# Side-chain swaps in a nanobody designed against an HTH lysR-type domain-containing protein

The target is an HTH lysR-type domain-containing protein.

Target sequence: MIEIHKLNAFVAVVEESNISKAANRLYMQQPPLTRLIKSLEQELGTVLFKRLPRGVEVTEAGRVLYQEAVSILAHAQAIPKRVQNIAQGLEGQLHIGFTHSVGLHPFLPTLLHQFREQFPAVTIQLEEESSRDLIDAVFNEKLDLIFCVSPRHFVPSCRVYMCWMNH

Starting nanobody, numbered sequentially along the chain: EVQLVESGGGLVQAGESLRLSCAASGSDFGFNIMGWYRQPPGKQREGVAAIFMDDYEIYAESVKGRFAISKANAKNTVYLQMNSLRPEDTAVYYCKVLQGRDSYWGQGTQVTVSS

A model of the two together, with the target as the first chain:
């Protein structure tokens, strides 16, 4: 199984084109780095570098791995923040329902703009429905939020709901 | 921009311990590698210890068994526990973090080990 630190080692060697410089970049000495690269080549069944008078050059197989490794490392780096954002409600998908009468008023576009400024990683999906269907959808967790023209309802099991009161 | 705040250096006697810490801020992304270099008086800067994203640890041969690296991912902080210190461990210790191709260095903290 390919381990993340082996991909880090491989990427450093490609980018430095020199095993000694890559080892220094990685806080290590050259023999341990050479072993990590050999282990990776063994796991993949191919050589990833060829020797040159002034260092190493990535092979064609190595070039393919480099493209994959950079993508894998970038995704792995982003995971903690994305998970924290979801747990805090700062990333993911937000399904918002509204009544026709609310849809005729400009306040919803203004509010959504302000929300997107504060939570840019949240994707918003909008649906227009009747008041009854909106309440049912929130209760069944098909919608996260509703906007309607009526007194505010207490909904104890809902994640979030809002009512626009016409005053 | 990434900023590094180092702490924990000082003057100690041989055989004693110190713990360095380095807190990184200013990035929404985790770091590929976090670690420490040192520069002894009159010598070139050398790697001491590092920890990878997957918790793989690297140590210079001269510090293996005496130094231990660790991290707190929630705080973007790396620690270096330095036990059984020797006069040859005297150096300016630099925190360094890697994020993609970019590297960021701390200002350094002096560790002095007297006989």
């Amino acid at each position: 199984m390919i381990e993340i630190h082996k991909l880090n080692a491989f990427v450093a060697v490609v980018e430095e084109s020199n095993i000694s410089k890559a080892a220094n970049r990685l806080y290590m000495q050259q023999p341990p780095l050479t072993r990590l690269i050999k282990s990776l080549e063994q796991e993949l069944g191919t050589v990833l570098f060829k020797r040159l008078p002034r260092g190493v050059e990535v092979t064609e197989a190595g070039r393919v791995l480099y493209q994959e490794a950079v993508s894998i490392l970038a995704h792995a780096q982003a995971i903690p923040k994305r998970v924290q954002n979801i747990a805090q409600g700062l990333e993911g998908q937000l399904h918002i329902g509204f009544t026709h009468s609310v849809g005729l008023h400009p306040f919803l576009p203004t509010l959504l703009h302000q929300f997107r400024e504060q939570f840019p990683a949240v994707t918003i999906q909008l649906e227009e429905e009747s008041s009854r269907d909106l309440i049912d959808a929130v209760f069944n967790e098909k919608l996260d939020l509703i906007f309607c023209v009526s007194p505010r309802h207490f909904v104890p099991s809902c994640r979030v709901y809002m009512c626009w009161m016409n005053h | 921009e990434v900023q590094l705040v180092e702490s924990g250096g000082g003057l100690v006697q041989a055989g004693e311990s110190l713990r360095l810490s380095c807190a990184a801020s200013g990035s929404d992304f985790g770091f590929n590698i976090m670690g420490w270099y040192r520069q002894p008086p009159g010598k070139q800067r050398e790697g001491v210890a590092a920890i990878f994203m997957d918790d793989y640890e690297i140590y210079a041969e001269s510090v293996k068994g005496r130094f231990a690296i660790s991290k707190a991912n929630a705080k973007n902080t790396v620690y270096l526990q330095m036990n059984s210190l020797r006069p040859e461990d005297t150096a300016v210790y630099y925190c360094k973090v890697l994020q993609g191709r970019d590297s960021y260095w701390g200002q350094g903290t002096q560790v002095t080990v007297s006989s």

All structures are computed, and every statement about binding rests on a prediction of the interface rather than a measurement.

## 1. Ser103→Glu

Ser103, in the binder's CDR3, makes no steady contact with the target. With glutamate in its place the modelled interface improves, and this mutant becomes the parent. Glu103 just reaches target Arg25, while binder Phe29 gains contact with target Ala78. Attraction between the carboxylate and the arginine is a plausible cause, since opposite charges need not pack closely to interact.

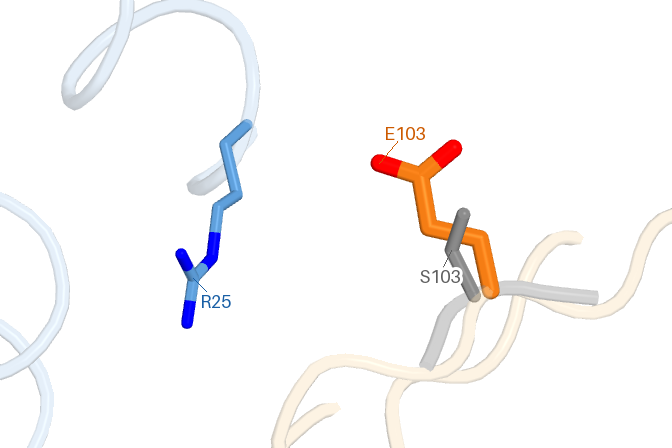
Ser103→Glu beside target Arg25, with the old side chain in gray, the new one in orange and the target in blue. Dashes in these pictures mark polar contacts in a single prediction; some don't hold up in repeat predictions, and the text doesn't count them.

## 2. Tyr56→Trp

In CDR2, binder Tyr56 rests against target His5 and Leu36. The swap to tryptophan is computed to be neutral, so the parent is retained. The larger ring keeps both neighbors and adds target Met28, which suggests that tyrosine already supplies the useful aromatic surface.

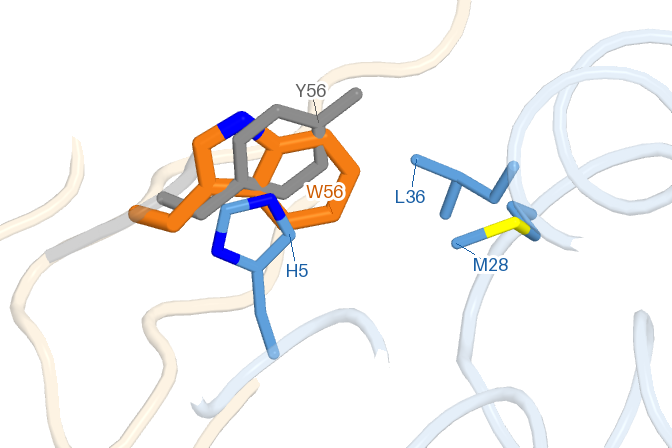
Tyr56→Trp with target His5, Met28 and Leu36.

## 3. Asn32→Asp

Asn32 of the binder's CDR1 hydrogen-bonds to target Asn8 and Gln77. The aspartate mutant is expected to be a stronger binder and is carried forward. Asp32 bonds to Gln77 and lies against it, but the bond to Asn8 is gone. The swap adds a negative charge with little change in shape, and the contacts alone do not explain the gain.

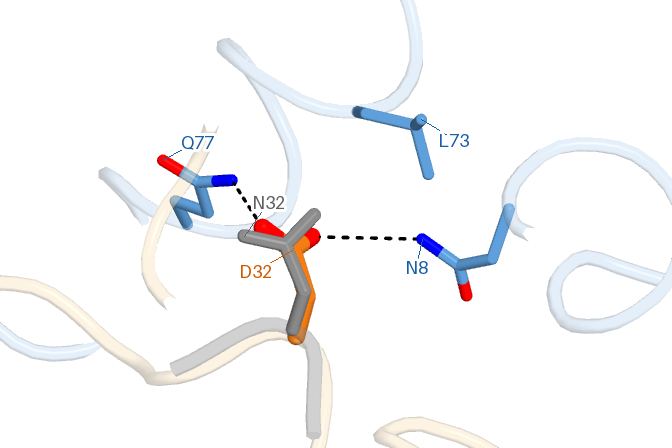
Asn32→Asp with target Asn8, Leu73 and Gln77.

## 4. Gly35→Pro

Binder Gly35, at the end of CDR1, only grazes target Tyr27. Proline here is computed to be highly unfavorable and is not kept. The mutant cannot be placed on the target with confidence, so its contacts are unknown. Proline restricts the backbone and removes an amide hydrogen, which may distort the strand carrying the binder's nearby contact residues, Ile33 and Tyr37.

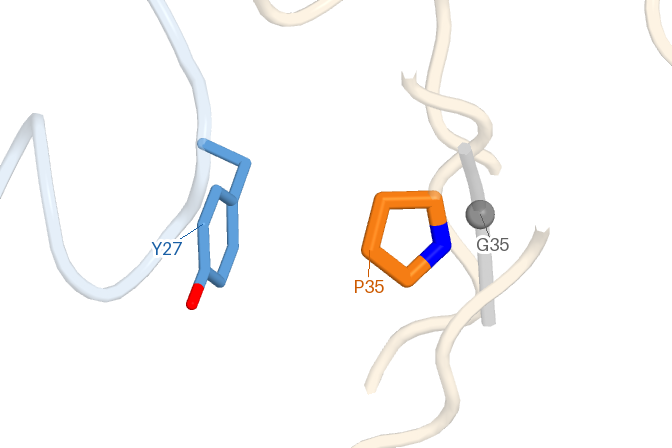
Gly35→Pro with target Tyr27.

## 5. Leu98→Phe

In the parent, Leu98 of CDR3 lies against target Tyr27. The modelled interface deteriorates sharply with phenylalanine, and leucine stays. Phe98 contacts target Arg25 instead. Binder Ile58 also loses Tyr27, and binder Lys96 loses its hydrogen bond to the Arg25 backbone, although binder Phe52 picks up target Leu26. The bulkier ring probably unsettles the packing around Tyr27.

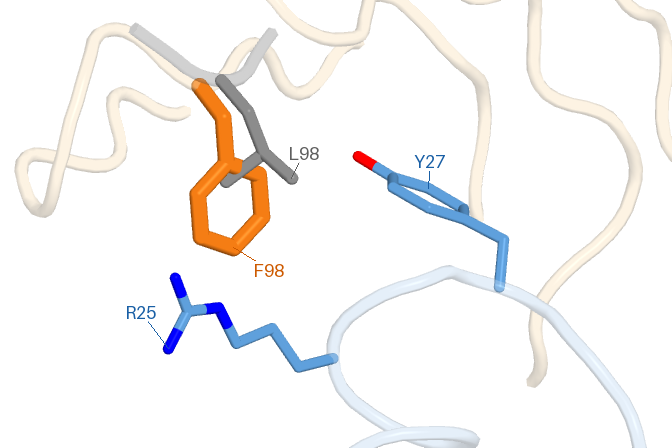
Leu98→Phe with target Arg25 and Tyr27.

## 6. Asp32→Leu

Binder Asp32 touches target Gln77 and forms a hydrogen bond with it. Leucine at this CDR1 position is expected to give a weaker binder, so the parent stands. Leu32 contacts target Asn8, Leu73 and Gln77 without that bond. Elsewhere, the backbone of binder Gly30 bonds to Gln77, and binder Phe52 meets target Leu26. Despite the added contacts, a bulky nonpolar side chain may sit poorly between the target's polar amides.

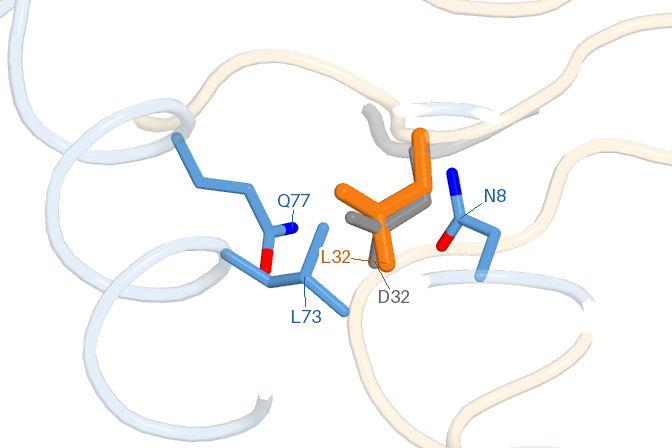
Asp32→Leu with target Asn8, Leu73 and Gln77.

## 7. Ile58→Tyr

Ile58, in the binder's CDR2, sits against Tyr27 and Met28 in a target loop. The swap to tyrosine is computed to be favorable and joins the parent. Tyr58 preserves both contacts, extends to target Pro32 and hydrogen-bonds to the backbone of target Gln29. The likely advantage is a ring that covers more of the loop while presenting a hydroxyl to exposed backbone.

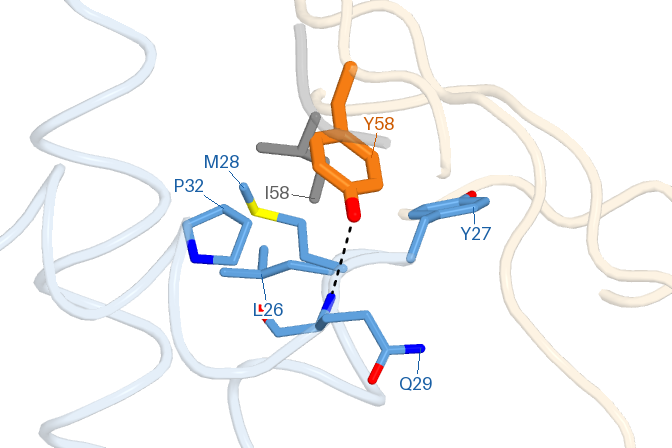
Ile58→Tyr with target Leu26, Tyr27, Met28, Gln29 and Pro32.

## 8. Ile33→Pro

The side chain of binder Ile33, in CDR1, leans on target Tyr27. With proline the modelled interface deteriorates, and the swap is dropped. A backbone hydrogen bond from Pro33 to Tyr27 replaces the packing. Binder Phe31, Phe52 and Met53 gain target Pro80, Leu26 and Ile4, respectively, while binder Asp28 loses target Lys81. These scattered changes suggest a shifted fit that fails to compensate for the missing isoleucine.

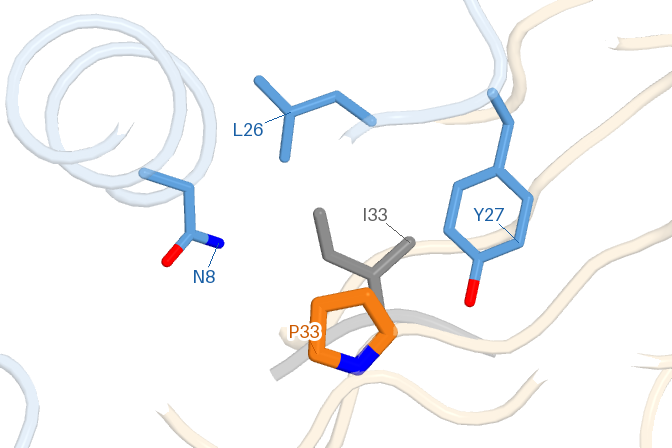
Ile33→Pro with target Asn8, Leu26 and Tyr27.

## 9. Phe52→His

Binder Phe52, in CDR2, lies over His5 and Asn8 on a target helix. The histidine mutant is expected to be a weaker binder and is set aside. His52 still contacts His5 but now hydrogen-bonds to Asn8, as does the backbone of binder Asp32. Binder Ile33 also reaches Asn8, and binder Phe29 meets target Gln77. The larger, nonpolar phenyl ring appears to be worth more here than the new polar bonds.

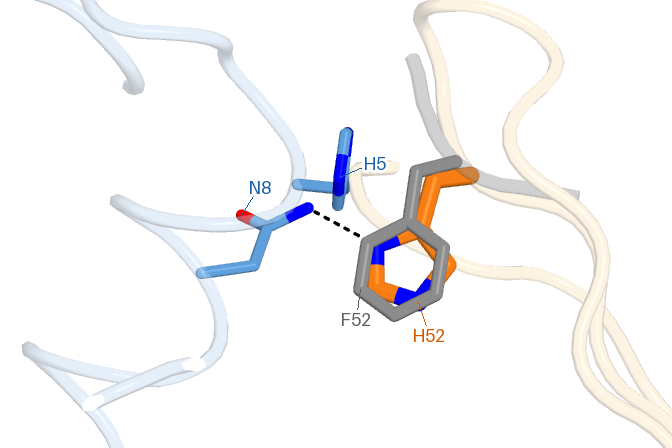
Phe52→His with target His5 and Asn8.

## 10. Tyr56→Gln

In the current parent, Tyr56 of CDR2 rests on target His5. Glutamine is computed to be strongly unfavorable, so tyrosine remains. Gln56 still touches His5, and the identity of its partner therefore does not explain the loss. A flexible amide may be a poor substitute for the broad, rigid face that tyrosine and tryptophan both offer.

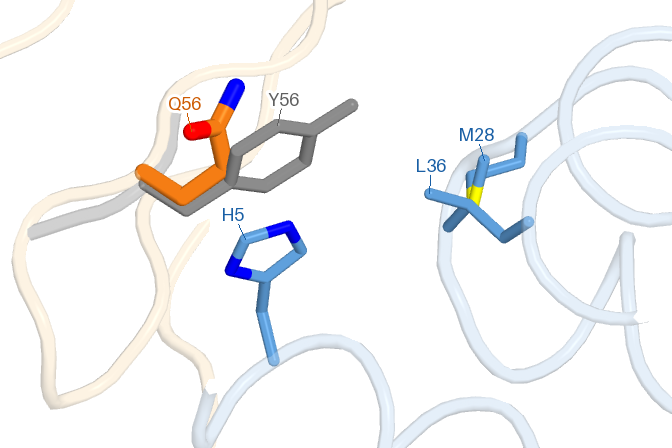
Tyr56→Gln with target His5, Met28 and Leu36.

## 11. Gly30→Phe

Gly30 of the binder's CDR1 makes only glancing contact with target Gln77. The modelled interface is about as good with phenylalanine, and the parent is unchanged. Phe30 forms a backbone-to-backbone hydrogen bond with Gln77 and rests on target Pro80, while binder Phe29 gains contact with Gln77. There seems to be room for a ring, but little benefit from one.

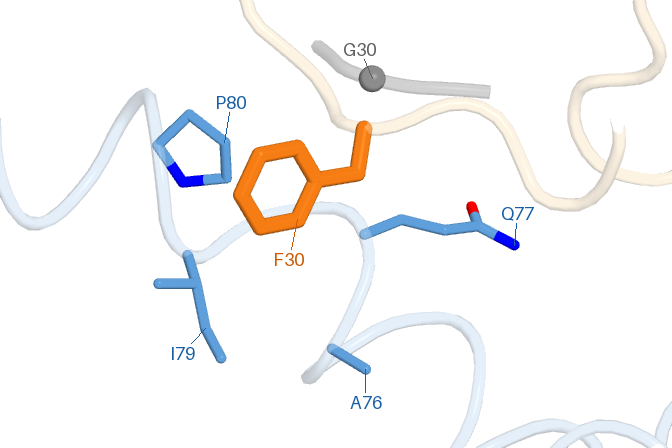
Gly30→Phe with target Ala76, Gln77, Ile79 and Pro80.

## 12. Asp54→Ile

Binder Asp54, in CDR2, nestles against target Ile4 and His5, hydrogen-bonding to the backbone of both and to the His5 side chain. The isoleucine mutant is expected to be a far weaker binder and is discarded. No reliable arrangement of the complex emerges. Aspartate probably caps the exposed amides at the start of this target helix, a role that a hydrocarbon side chain cannot fill.

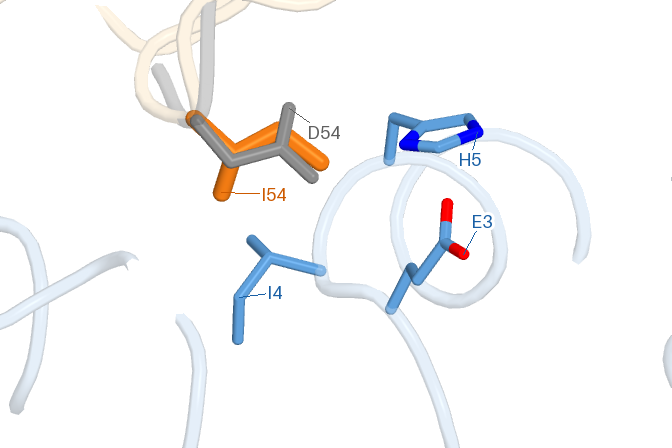
Asp54→Ile laid onto the parent's pose, with target Glu3, Ile4 and His5.

## 13. Tyr56→Val

This swap replaces binder Tyr56, the CDR2 ring against target His5, with a short, branched side chain. The modelled interface deteriorates markedly, and the parent is kept. Val56 maintains contact with His5, but binder Tyr37 loses its hydrogen bond to the backbone of target Tyr27. Taken with the glutamine and tryptophan mutants, this suggests that the position needs a large aromatic ring, and that hydrophobicity alone is insufficient.

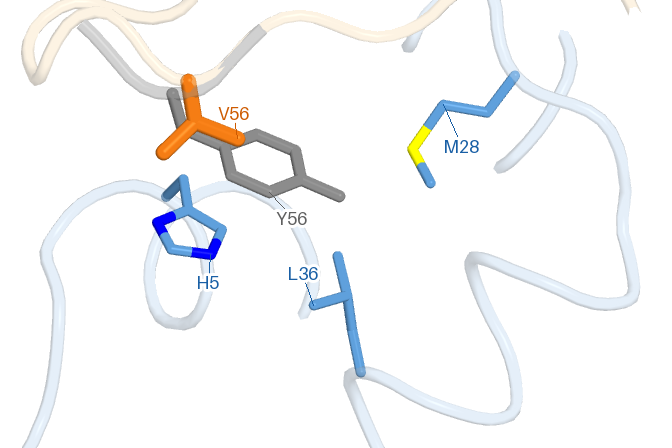
Tyr56→Val with target His5, Met28 and Leu36.

## 14. Asp32→Pro

The parent's Asp32, in CDR1, lies against target Gln77 and hydrogen-bonds to it. The proline mutant is expected to bind about equally well and is not adopted. Pro32 keeps the packing without the bond. Binder Gln99 now bonds to Gln77, the backbone of binder Gly35 bonds to target Tyr27, and binder Ile33 meets target Asn8, whereas binder Asp28 loses target Lys81. A negative charge thus seems dispensable at position 32, perhaps because proline is compact and other bonds compensate.

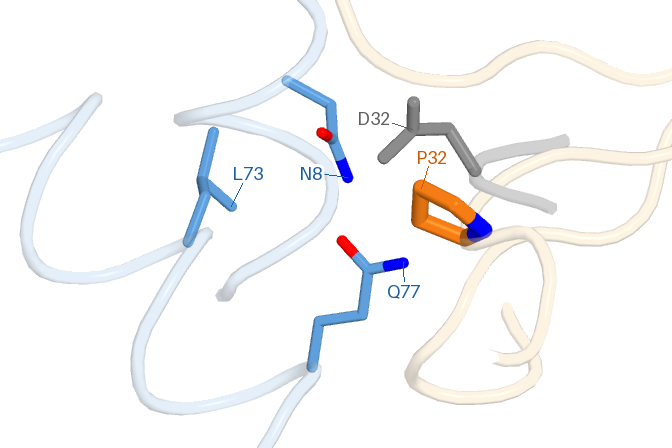
Asp32→Pro with target Asn8, Leu73 and Gln77.

## 15. Val97→Ile

Binder Val97, in CDR3, is at the edge of contact with target Tyr27. Isoleucine is computed to make no appreciable difference, so valine stays. Ile97 likewise only brushes Tyr27, and its extra carbon presumably adds little to the interface.

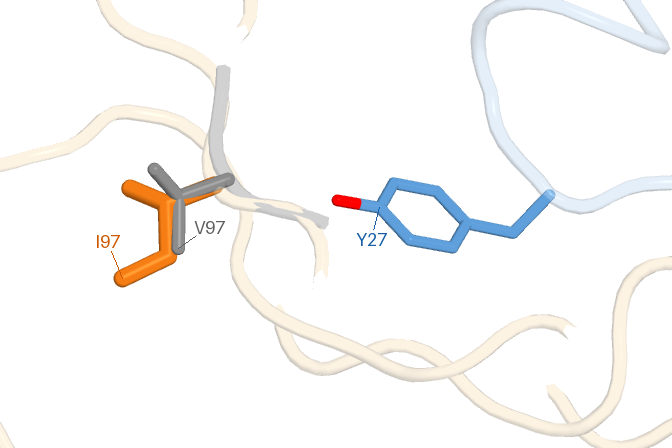
Val97→Ile with target Tyr27.

## The final design and what the predictions favor

The best design carries Asn32→Asp/Ile58→Tyr/Ser103→Glu and is expected to be a much stronger binder than the starting nanobody. Its interface is predicted with confidence.

Final sequence: EVQLVESGGGLVQAGESLRLSCAASGSDFGFDIMGWYRQPPGKQREGVAAIFMDDYEYYAESVKGRFAISKANAKNTVYLQMNSLRPEDTAVYYCKVLQGRDEYWGQGTQVTVSS

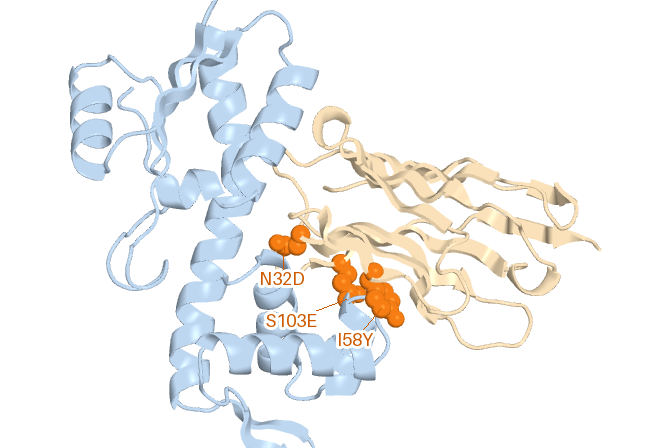
The final complex, with the target in pale blue, the binder in pale orange and the side chains that differ from the start as orange spheres.

At the target helix bearing Ile4, His5 and Asn8, the predictions favor a hydrogen-bonding aspartate at binder position 54, flanked by aromatic rings: phenylalanine at 52, and tyrosine or tryptophan at 56. Around target Tyr27, they favor the binder's aliphatic Ile33 and Leu98, glycine at 35, and a tyrosine at 58 that reaches the loop backbone. Binder Tyr37 and Lys96 also bond to this stretch, and binder Arg101 forms a salt bridge with target Glu15, although no swap tests these three.

Elsewhere, the predictions favor glutamate at binder position 103, near target Arg25, and aspartate or proline at binder position 32, facing target Gln77. Extra bulk at binder positions 30 and 97 brings no computed gain. The binder changes to avoid are proline at 33 or 35, leucine at 32, histidine at 52, phenylalanine at 98, a hydrocarbon in place of Asp54, and loss of the aromatic ring at 56.